Interviewer: The target is an ANTAR domain-containing protein from Mycobacteriales: MDDTSDSRVDDSIPTEVLNGTDTEQAAEIVVDAAIRKTISPAALGRMLVEAGRSIEDENDLLTLLQRVAGIAHEAIDGADYTGITIDLGGLTYTAVHTDERTLRIDSEQYEVGDGPCLHAARTRTIVLLDSEKAMARWPSFVARAREEGVNSFLAAPLFTADQTLGSFNLYGRSFHAFDSLDAEILDLLTTAVSRAIGDFARFKSAQDTAESIQRVLQTRAPIEQAKGVLMAMRGIDADEAFDVLRIQSQQTNVPVRVLAVDFLDKVTGDGNGNGEKN

The starting design is a 92-residue minibinder: SEEVEKTIELLKEQIDNILEDPEKAVLKAKIEILKFFALGPSPKDQRKVLRAMIRQGVKVLKERNMTDEELSIFEASLLNIIIFFYDVMQAQ

Co-folded model of the target and the binder:
């Protein structure tokens, strides 16, 4: 569970490693010690076991989207903020983001029903715009983006062979923040997302793909909300909050999502989550 | 620094070798990534290495004619390496 059994690796390196008598053994010992110091054994275990596996667990899809959005943010110099819009089955929303200001920019598009993210998704084209060119096409989007300090935009469509899913969005504070190489990098990253979603759809076989994807993505919201409430009520961190739900799920054989919904209903007293009865 | 450039060259080599032996290339790349992070690199150097890996992957994709199967294998292997790097980076 929590690896606190003195797994905080002893800071000292064995004396033999410092002598440099066997470079291969010394390198292996140094790597092992660094892994224990910088990555918890639980995190390392997840990284080693789950590397390369397809998305077959609903908890992994949102995590992958978050990781891919973060990678774009780190890898593309002009991408000050990144996010992923889902536009699927008549439901449009920001599934992940690296900075909350993009939610305000995104909300403008969703309220109007038009904008560069939605255009990229619906036409399956890459949209690369500076705010000057975008003003003529999407004046309300540009106005909101300028209020948040965003002057460049790059969106790439997310889709499978037969299904439009949304868009992968980059937001730049500088004018002319993105070029064709950045679009190619973004295209590589959208391949990762599209493959993950495609693998998930195949795992669910014979189900409406759009409904299956939406169910997974929306199901995660109650879990995150329940975690937040647990963190506040008990003074624990996000991992500890999830462990409360996970352990109860294991003990009762009830899915974590259902426990999260039930918890939120009890805390709010609204009786939602089951449908409102007036 | 010279350690950063050496790491970049070693990772580019493994990316170039993915189609010859995907599992070996991925394993060797992950080992080099862990060695790199053991040195305590700055966030700036971490981003430099990440960007270099991605650029090399894009370069290979543009320069080689791949079958659909080879493309699938290359992209999966490359993304496995990139995501591993990012996960270690975030664990700092």
């Amino acid at each position: 569970m929590d690896d606190t059994s003195d797994s905080r690796v002893d800071d000292s390196i064995p004396t033999e490693v410092l002598n440099g008598t066997d470079t291969e053994q010394a390198a292996e010992i140094v790597v092992d010690a660094a892994i224990r110091k910088t990555i918890s054994p639980a995190a390392l275990g997840r990284m080693l076991v789950e590397a390369g596996r397809s998305i077959e667990d609903e908890n992994d899809l949102l995590t992958l989207l978050q990781r891919v959005a973060g990678i774009a943010h780190e890898a593309i110099d002009g991408a000050d903020y990144t996010g992923i819009t889902i536009d699927l089955g008549g439901l449009t929303y920001t599934a992940v983001h690296t900075d909350e200001r993009t939610l305000r920019i995104d909300s403008e598009q969703y309220e109007v029903g038009d904008g560069p993210c939605l255009h990229a998704a619906r036409t399956r084209t890459i949209v690369l715009l500076d705010s000057e060119k975008a003003m003529a096409r999407w004046p309300s989007f540009v106005a909101r983006a300028r209020e948040e300090g965003v002057n460049s935009f790059l969106a790439a469509p997310l889709f499978t062979a037969d299904q439009t899913l949304g868009s992968f969005n980059l937001y730049g504070r500088s004018f002319h923040a993105f070029d064709s190489l950045d679009a190619e990098i973004l295209d590589l990253l959208t391949t990762a997302v599209s493959r993950a979603i495609g693998d998930f759809a195949r795992f669910k076989s014979a189900q409406d793909t759009a409904e299956s994807i939406q169910r997974v993505l929306q199901t995660r919201a109650p879990i995150e909300q329940a975690k937040g409430v647990l963190m506040a009520m008990r003074g624990i961190d996000a991992d500890e909050a999830f462990d409360v739900l996970r352990i109860q799920s294991q003990q009762t054989n009830v899915p974590v999502r259902v426990l999260a919904v039930d918890f939120l209903d009890k805390v709010t007293g609204d009786g939602n989550g089951n449908g409102e009865k007036n | 620094s010279e350690e950063v450039e050496k790491t970049i060259e070693l990772l580019k080599e493994q990316i170039d070798n993915i189609l010859e032996d995907p599992e070996k290339a991925v394993l060797k790349a992950k080992i080099e990534i862990l060695k790199f992070f053991a040195l305590g690199p700055s966030p700036k150097d971490q981003r430099k290495v990440l960007r270099a890996m991605i650029r090399q992957g894009v370069k290979v994709l543009k320069e080689r004619n791949m079958t659909d199967e080879e493309l699938s294998i290359f992209e999966a292997s490359l993304l496995n390496i990139i995501i591993f790097f990012y996960d270690v980076m975030q664990a700092q």

Where do they meet?

Designer: The binder's third and fourth helices lie against a mostly helical site, where the target's hydrophobic M47, I71, I185 and L188 sit among its charged R67, E74, E184 and R195. Every structure and outcome here is computed, not measured.

Interviewer: The first round is Y86→A, on the binder's fourth helix, where tyrosine rests against target R67, G70 and I71. Is this variant predicted to be the better binder?

Designer: No, predicted worse. It has no reliable placement on the target, so I can only infer that alanine leaves bare the surface the ring covers.

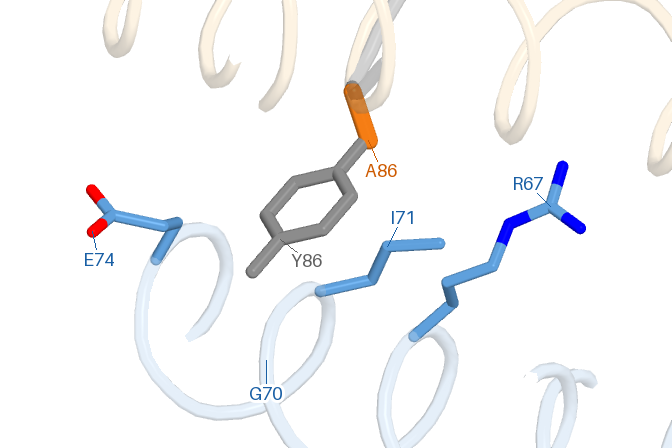
Y86→A near target R67, G70, I71 and E74, overlaid on the earlier pose, with the old side chain gray, the new orange and target residues blue. These views use one predicted model apiece and draw its polar contacts as dashes; the text counts only contacts that most of the models share.

Interviewer: R47, on the binder's third helix, leans on target E74. Does R47→L weaken or strengthen the association?

Designer: It is predicted to weaken it, and the bound arrangement is uncertain. A positive side chain probably suits that acidic neighbor better than leucine does.

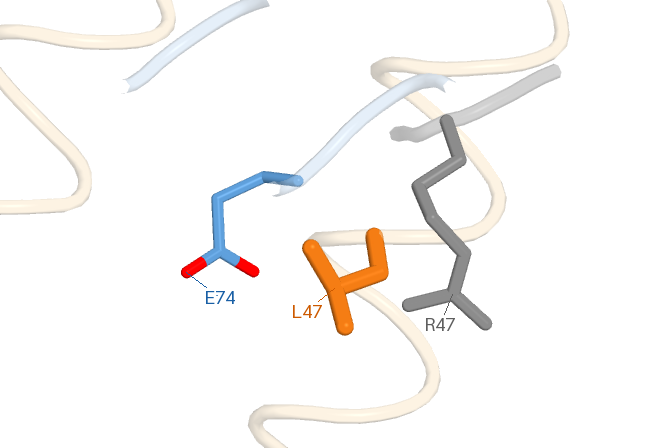
R47→L beside target E74.

Interviewer: One turn along, binder L50 also touches target E74. Does L50→K make the binder stickier?

Designer: No, less sticky in the prediction, with no dependable pose. Despite the nearby acid, this spot may be too enclosed for a charge. The start remains the working design.

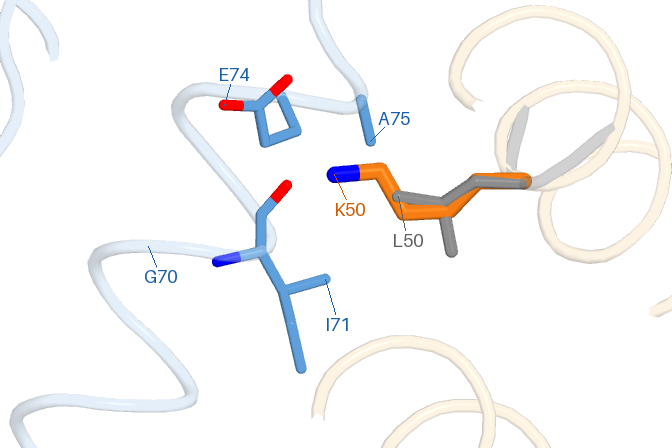
L50→K overlaid on the earlier pose, near target G70, I71, E74 and A75.

Interviewer: On the fourth helix, binder E75 forms a salt bridge with target R195. Would E75→L make binding worse or better?

Designer: Far better, as modelled, and the change is kept. Leucine gives up the bridge but nestles against target T191, A192 and R195. Elsewhere, binder L50 reaches target I71, and binder R51 moves toward target D182 and I185. The likely benefit is burial of nonpolar surface, which even an arginine offers along its stem.

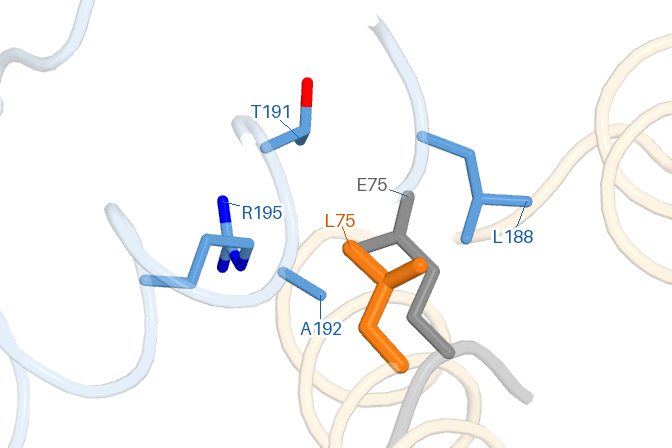
E75→L among target L188, T191, A192 and R195.

Interviewer: Binder L50 now sits against target I71, E74 and A75. Is L50→F likely to make the binder stickier?

Designer: No, it is expected to be less sticky. The ring meets the same residues, but binder R47 loses its packing against target E74, and binder R51 switches its salt bridge from target D182 to D77. The extra bulk may unsettle its neighbors.

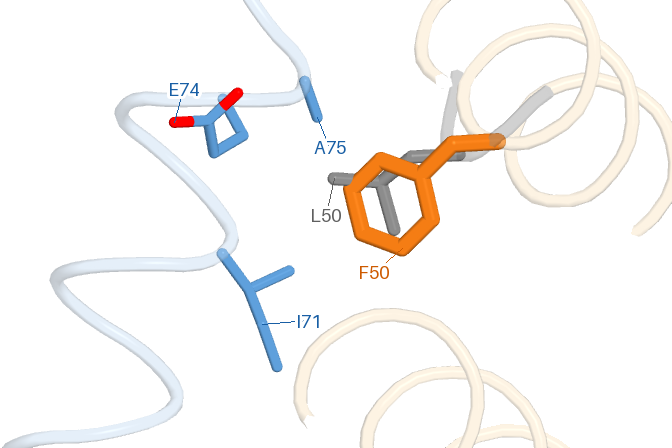
L50→F against target I71, E74 and A75.

Interviewer: L79→F replaces a fourth-helix leucine that touches target A192. Is this predicted to be the better binder?

Designer: No, predicted far worse. Phenylalanine reaches target L189 as well as A192, but the binder shifts and loses contacts elsewhere, including that of its L50 with target I71. The ring seems to fit only by displacing the binder.

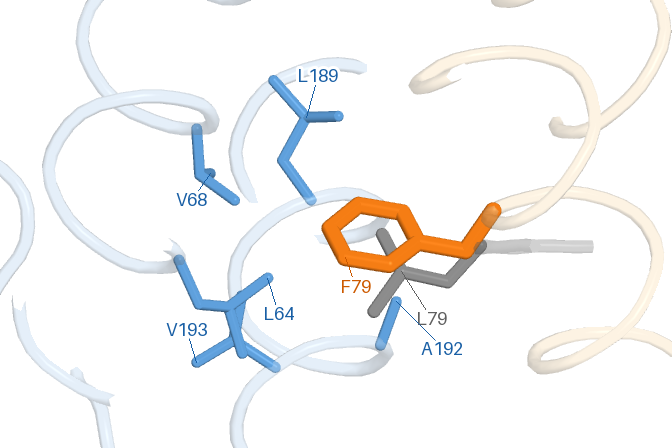
L79→F among target L64, V68, L189, A192 and V193.

Interviewer: In the working design, Y86 lies across target R67, G70, I71 and E74. Does Y86→F weaken or strengthen the association?

Designer: Neither, by prediction, so tyrosine stays. Phenylalanine covers the same residues, although the pose moves and some packing elsewhere is lost. That suggests the hydroxyl adds little.

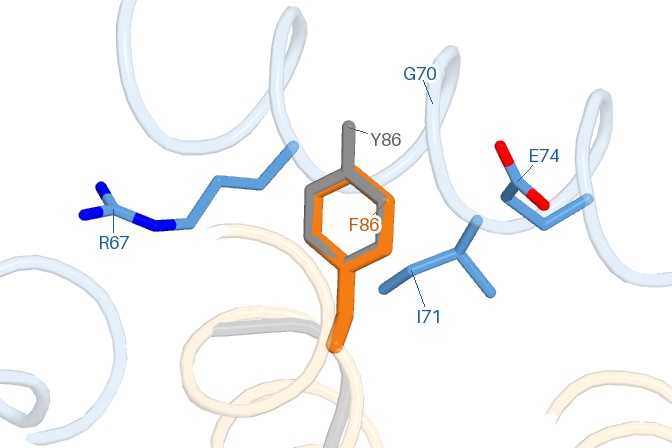
Y86→F with target R67, G70, I71 and E74, the old binder overlaid on the new pose.

Interviewer: The binder's I54, on the third helix, contacts target I185 and L189. Would I54→W make binding worse or better?

Designer: Far worse, as computed. There is no trustworthy pose to inspect, but tryptophan is plausibly too large for the space between these helices.

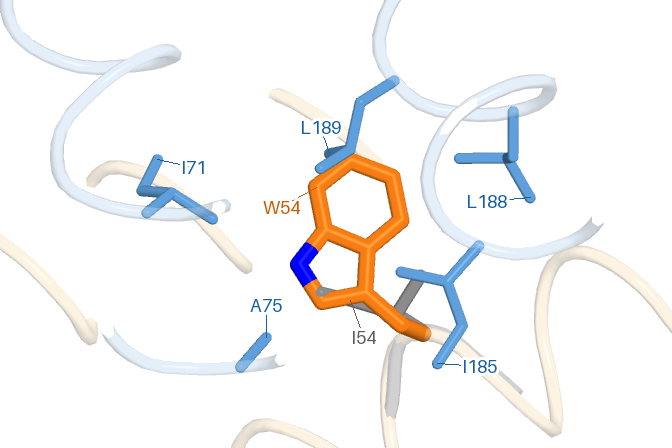
I54→W overlaid on the earlier pose, among target I71, A75, I185, L188 and L189.

Interviewer: Y86→N puts an amide in place of the ring lying over target R67, G70, I71 and E74. Is that likely to be stickier?

Designer: No, predicted far less sticky, and its position on the target is unresolved. Taken with alanine and phenylalanine, this points to a need for a broad aromatic face. Target G70 has no side chain, which can leave a ring room to lie against the helix.

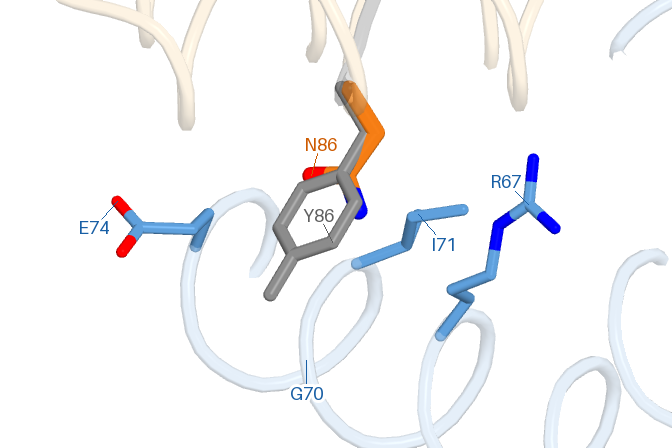
Y86→N overlaid on the earlier pose, near target R67, G70, I71 and E74.

Interviewer: P43, in the binder's third helix, makes no consistent contact with the target. Is the P43→R variant predicted to be the better binder?

Designer: Yes, predicted better, and it becomes the working design. Arginine forms a salt bridge with target E74. Binder R47 also trades its packing there for a hydrogen bond to that residue's backbone and a salt bridge with target D77. Added positive charge probably complements this acidic patch.

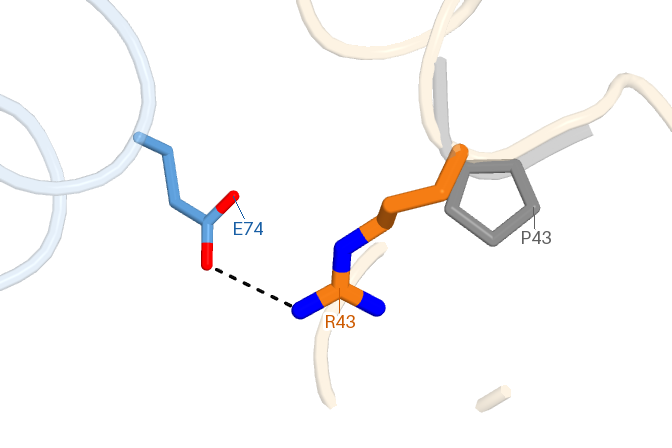
P43→R beside target E74.

Interviewer: With binder R43 paired to target E74, does R43→K weaken or strengthen the association?

Designer: It is predicted to do neither, and arginine stays. Lysine only grazes target E74, and binder R47 loses its new hydrogen bond and salt bridge, so the contacts don't explain the tie. Perhaps nearby positive charge, or simply replacing proline, matters more than any particular bridge.

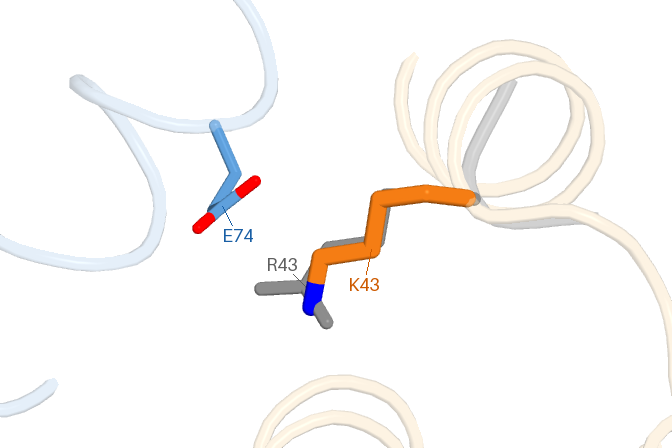
R43→K beside target E74.

Interviewer: Binder L75 rests on target T191, A192 and R195. Does L75→F make the binder stickier?

Designer: No, it is modelled as less sticky. The ring keeps those partners, but the binder moves and its F84 loses touch with target L48. With leucine ahead of both glutamate and phenylalanine, this spot appears to prefer a nonpolar side chain of moderate size.

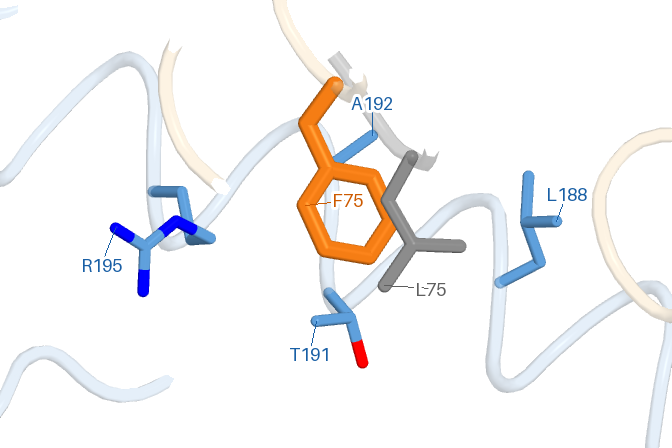
L75→F among target L188, T191, A192 and R195.

Interviewer: I54→L reshapes the side chain that meets target I185 and L189. Would binding be worse or better?

Designer: Better, by prediction, and the change joins the working design. Leucine touches the same pair, while target I185 gains contact with binder V58 and loses it with binder R55. The two side chains are the same size, so moving the branch point probably improves the fit. Leucine also tends to favor a helix more.

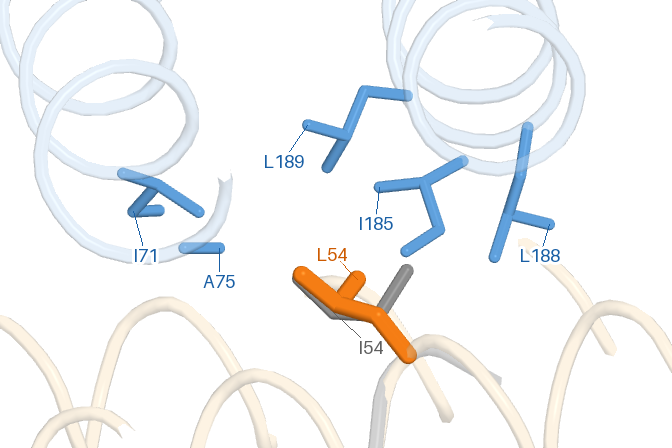
I54→L among target I71, A75, I185, L188 and L189.

Interviewer: On the binder's second helix, A38 just brushes target A33 and T38. Is A38→G likely to make it stickier?

Designer: No, predicted binding is about unchanged, and alanine stays. Glycine has no lasting contact, the pose shifts, and binder V88 parts from target I39. The methyl group apparently contributes little.

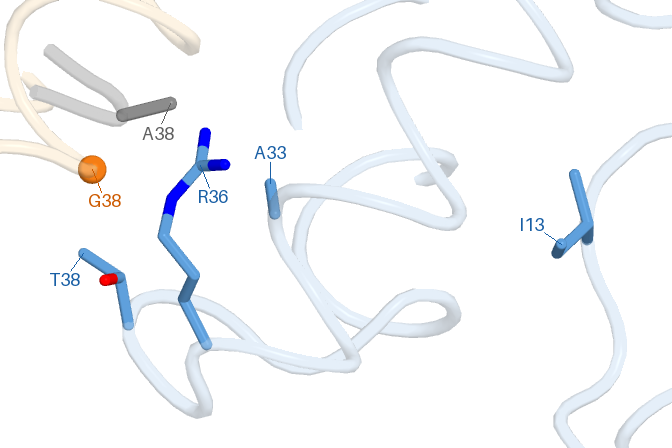
A38→G near target I13, A33, R36 and T38.

Interviewer: R51, on the binder's third helix, hydrogen-bonds to the backbone of target A75, pairs with target D182 and lies against target I185. Is the R51→I variant predicted to be the better binder?

Designer: No, predicted worse. Isoleucine merely rests against target A75. The binder shifts, its Y86 losing target E74 and its V88 losing target I39. Arginine's reach and charged tip likely tie together two parts of the site that a short nonpolar side chain cannot span.

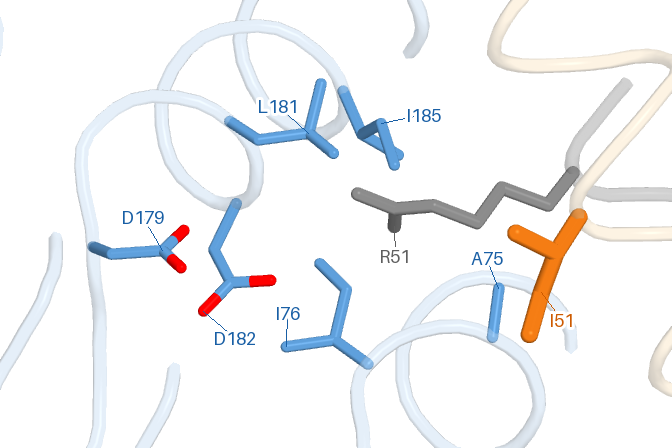
R51→I near target A75, I76, D179, L181, D182 and I185.

Interviewer: Which design ranks best overall?

Designer: The one carrying P43→R/I54→L/E75→L, predicted to bind far better than the start: SEEVEKTIELLKEQIDNILEDPEKAVLKAKIEILKFFALGPSRKDQRKVLRAMLRQGVKVLKERNMTDEELSIFLASLLNIIIFFYDVMQAQ

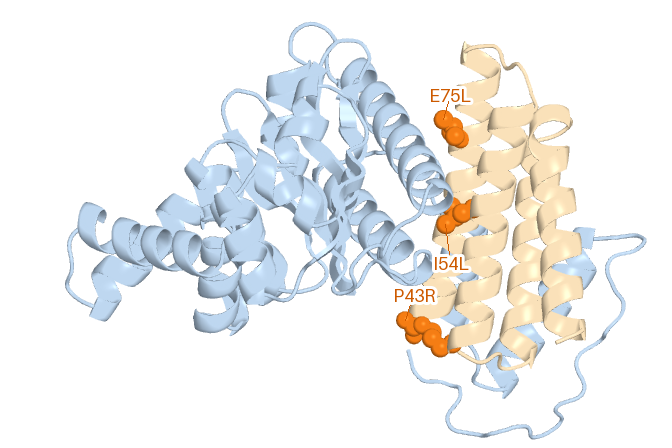
The whole final complex, with the target pale blue, the binder pale orange and the side chains of P43→R/I54→L/E75→L as orange spheres.

Interviewer: What does this target want from a binder?

Designer: The predictions favor a core of leucines on the binder's third and fourth helices. Position 50 faces target I71, E74 and A75, position 54 faces target I185 and L189, and positions 75 and 79 gather around target A192. Beside that core they favor an aromatic ring at binder 86, either tyrosine or phenylalanine, over target G70 and I71.

Around the target's acidic E74, D77 and D182, they favor positive charge: arginine at binder 47 and 51, and arginine or lysine at 43.

They disfavor bulky rings at binder 50, 54, 75 and 79, even when the ring keeps or adds neighbors. They also disfavor lysine at 50, glutamate at 75, small side chains at 86, and nonpolar replacements for the arginines at 47 and 51.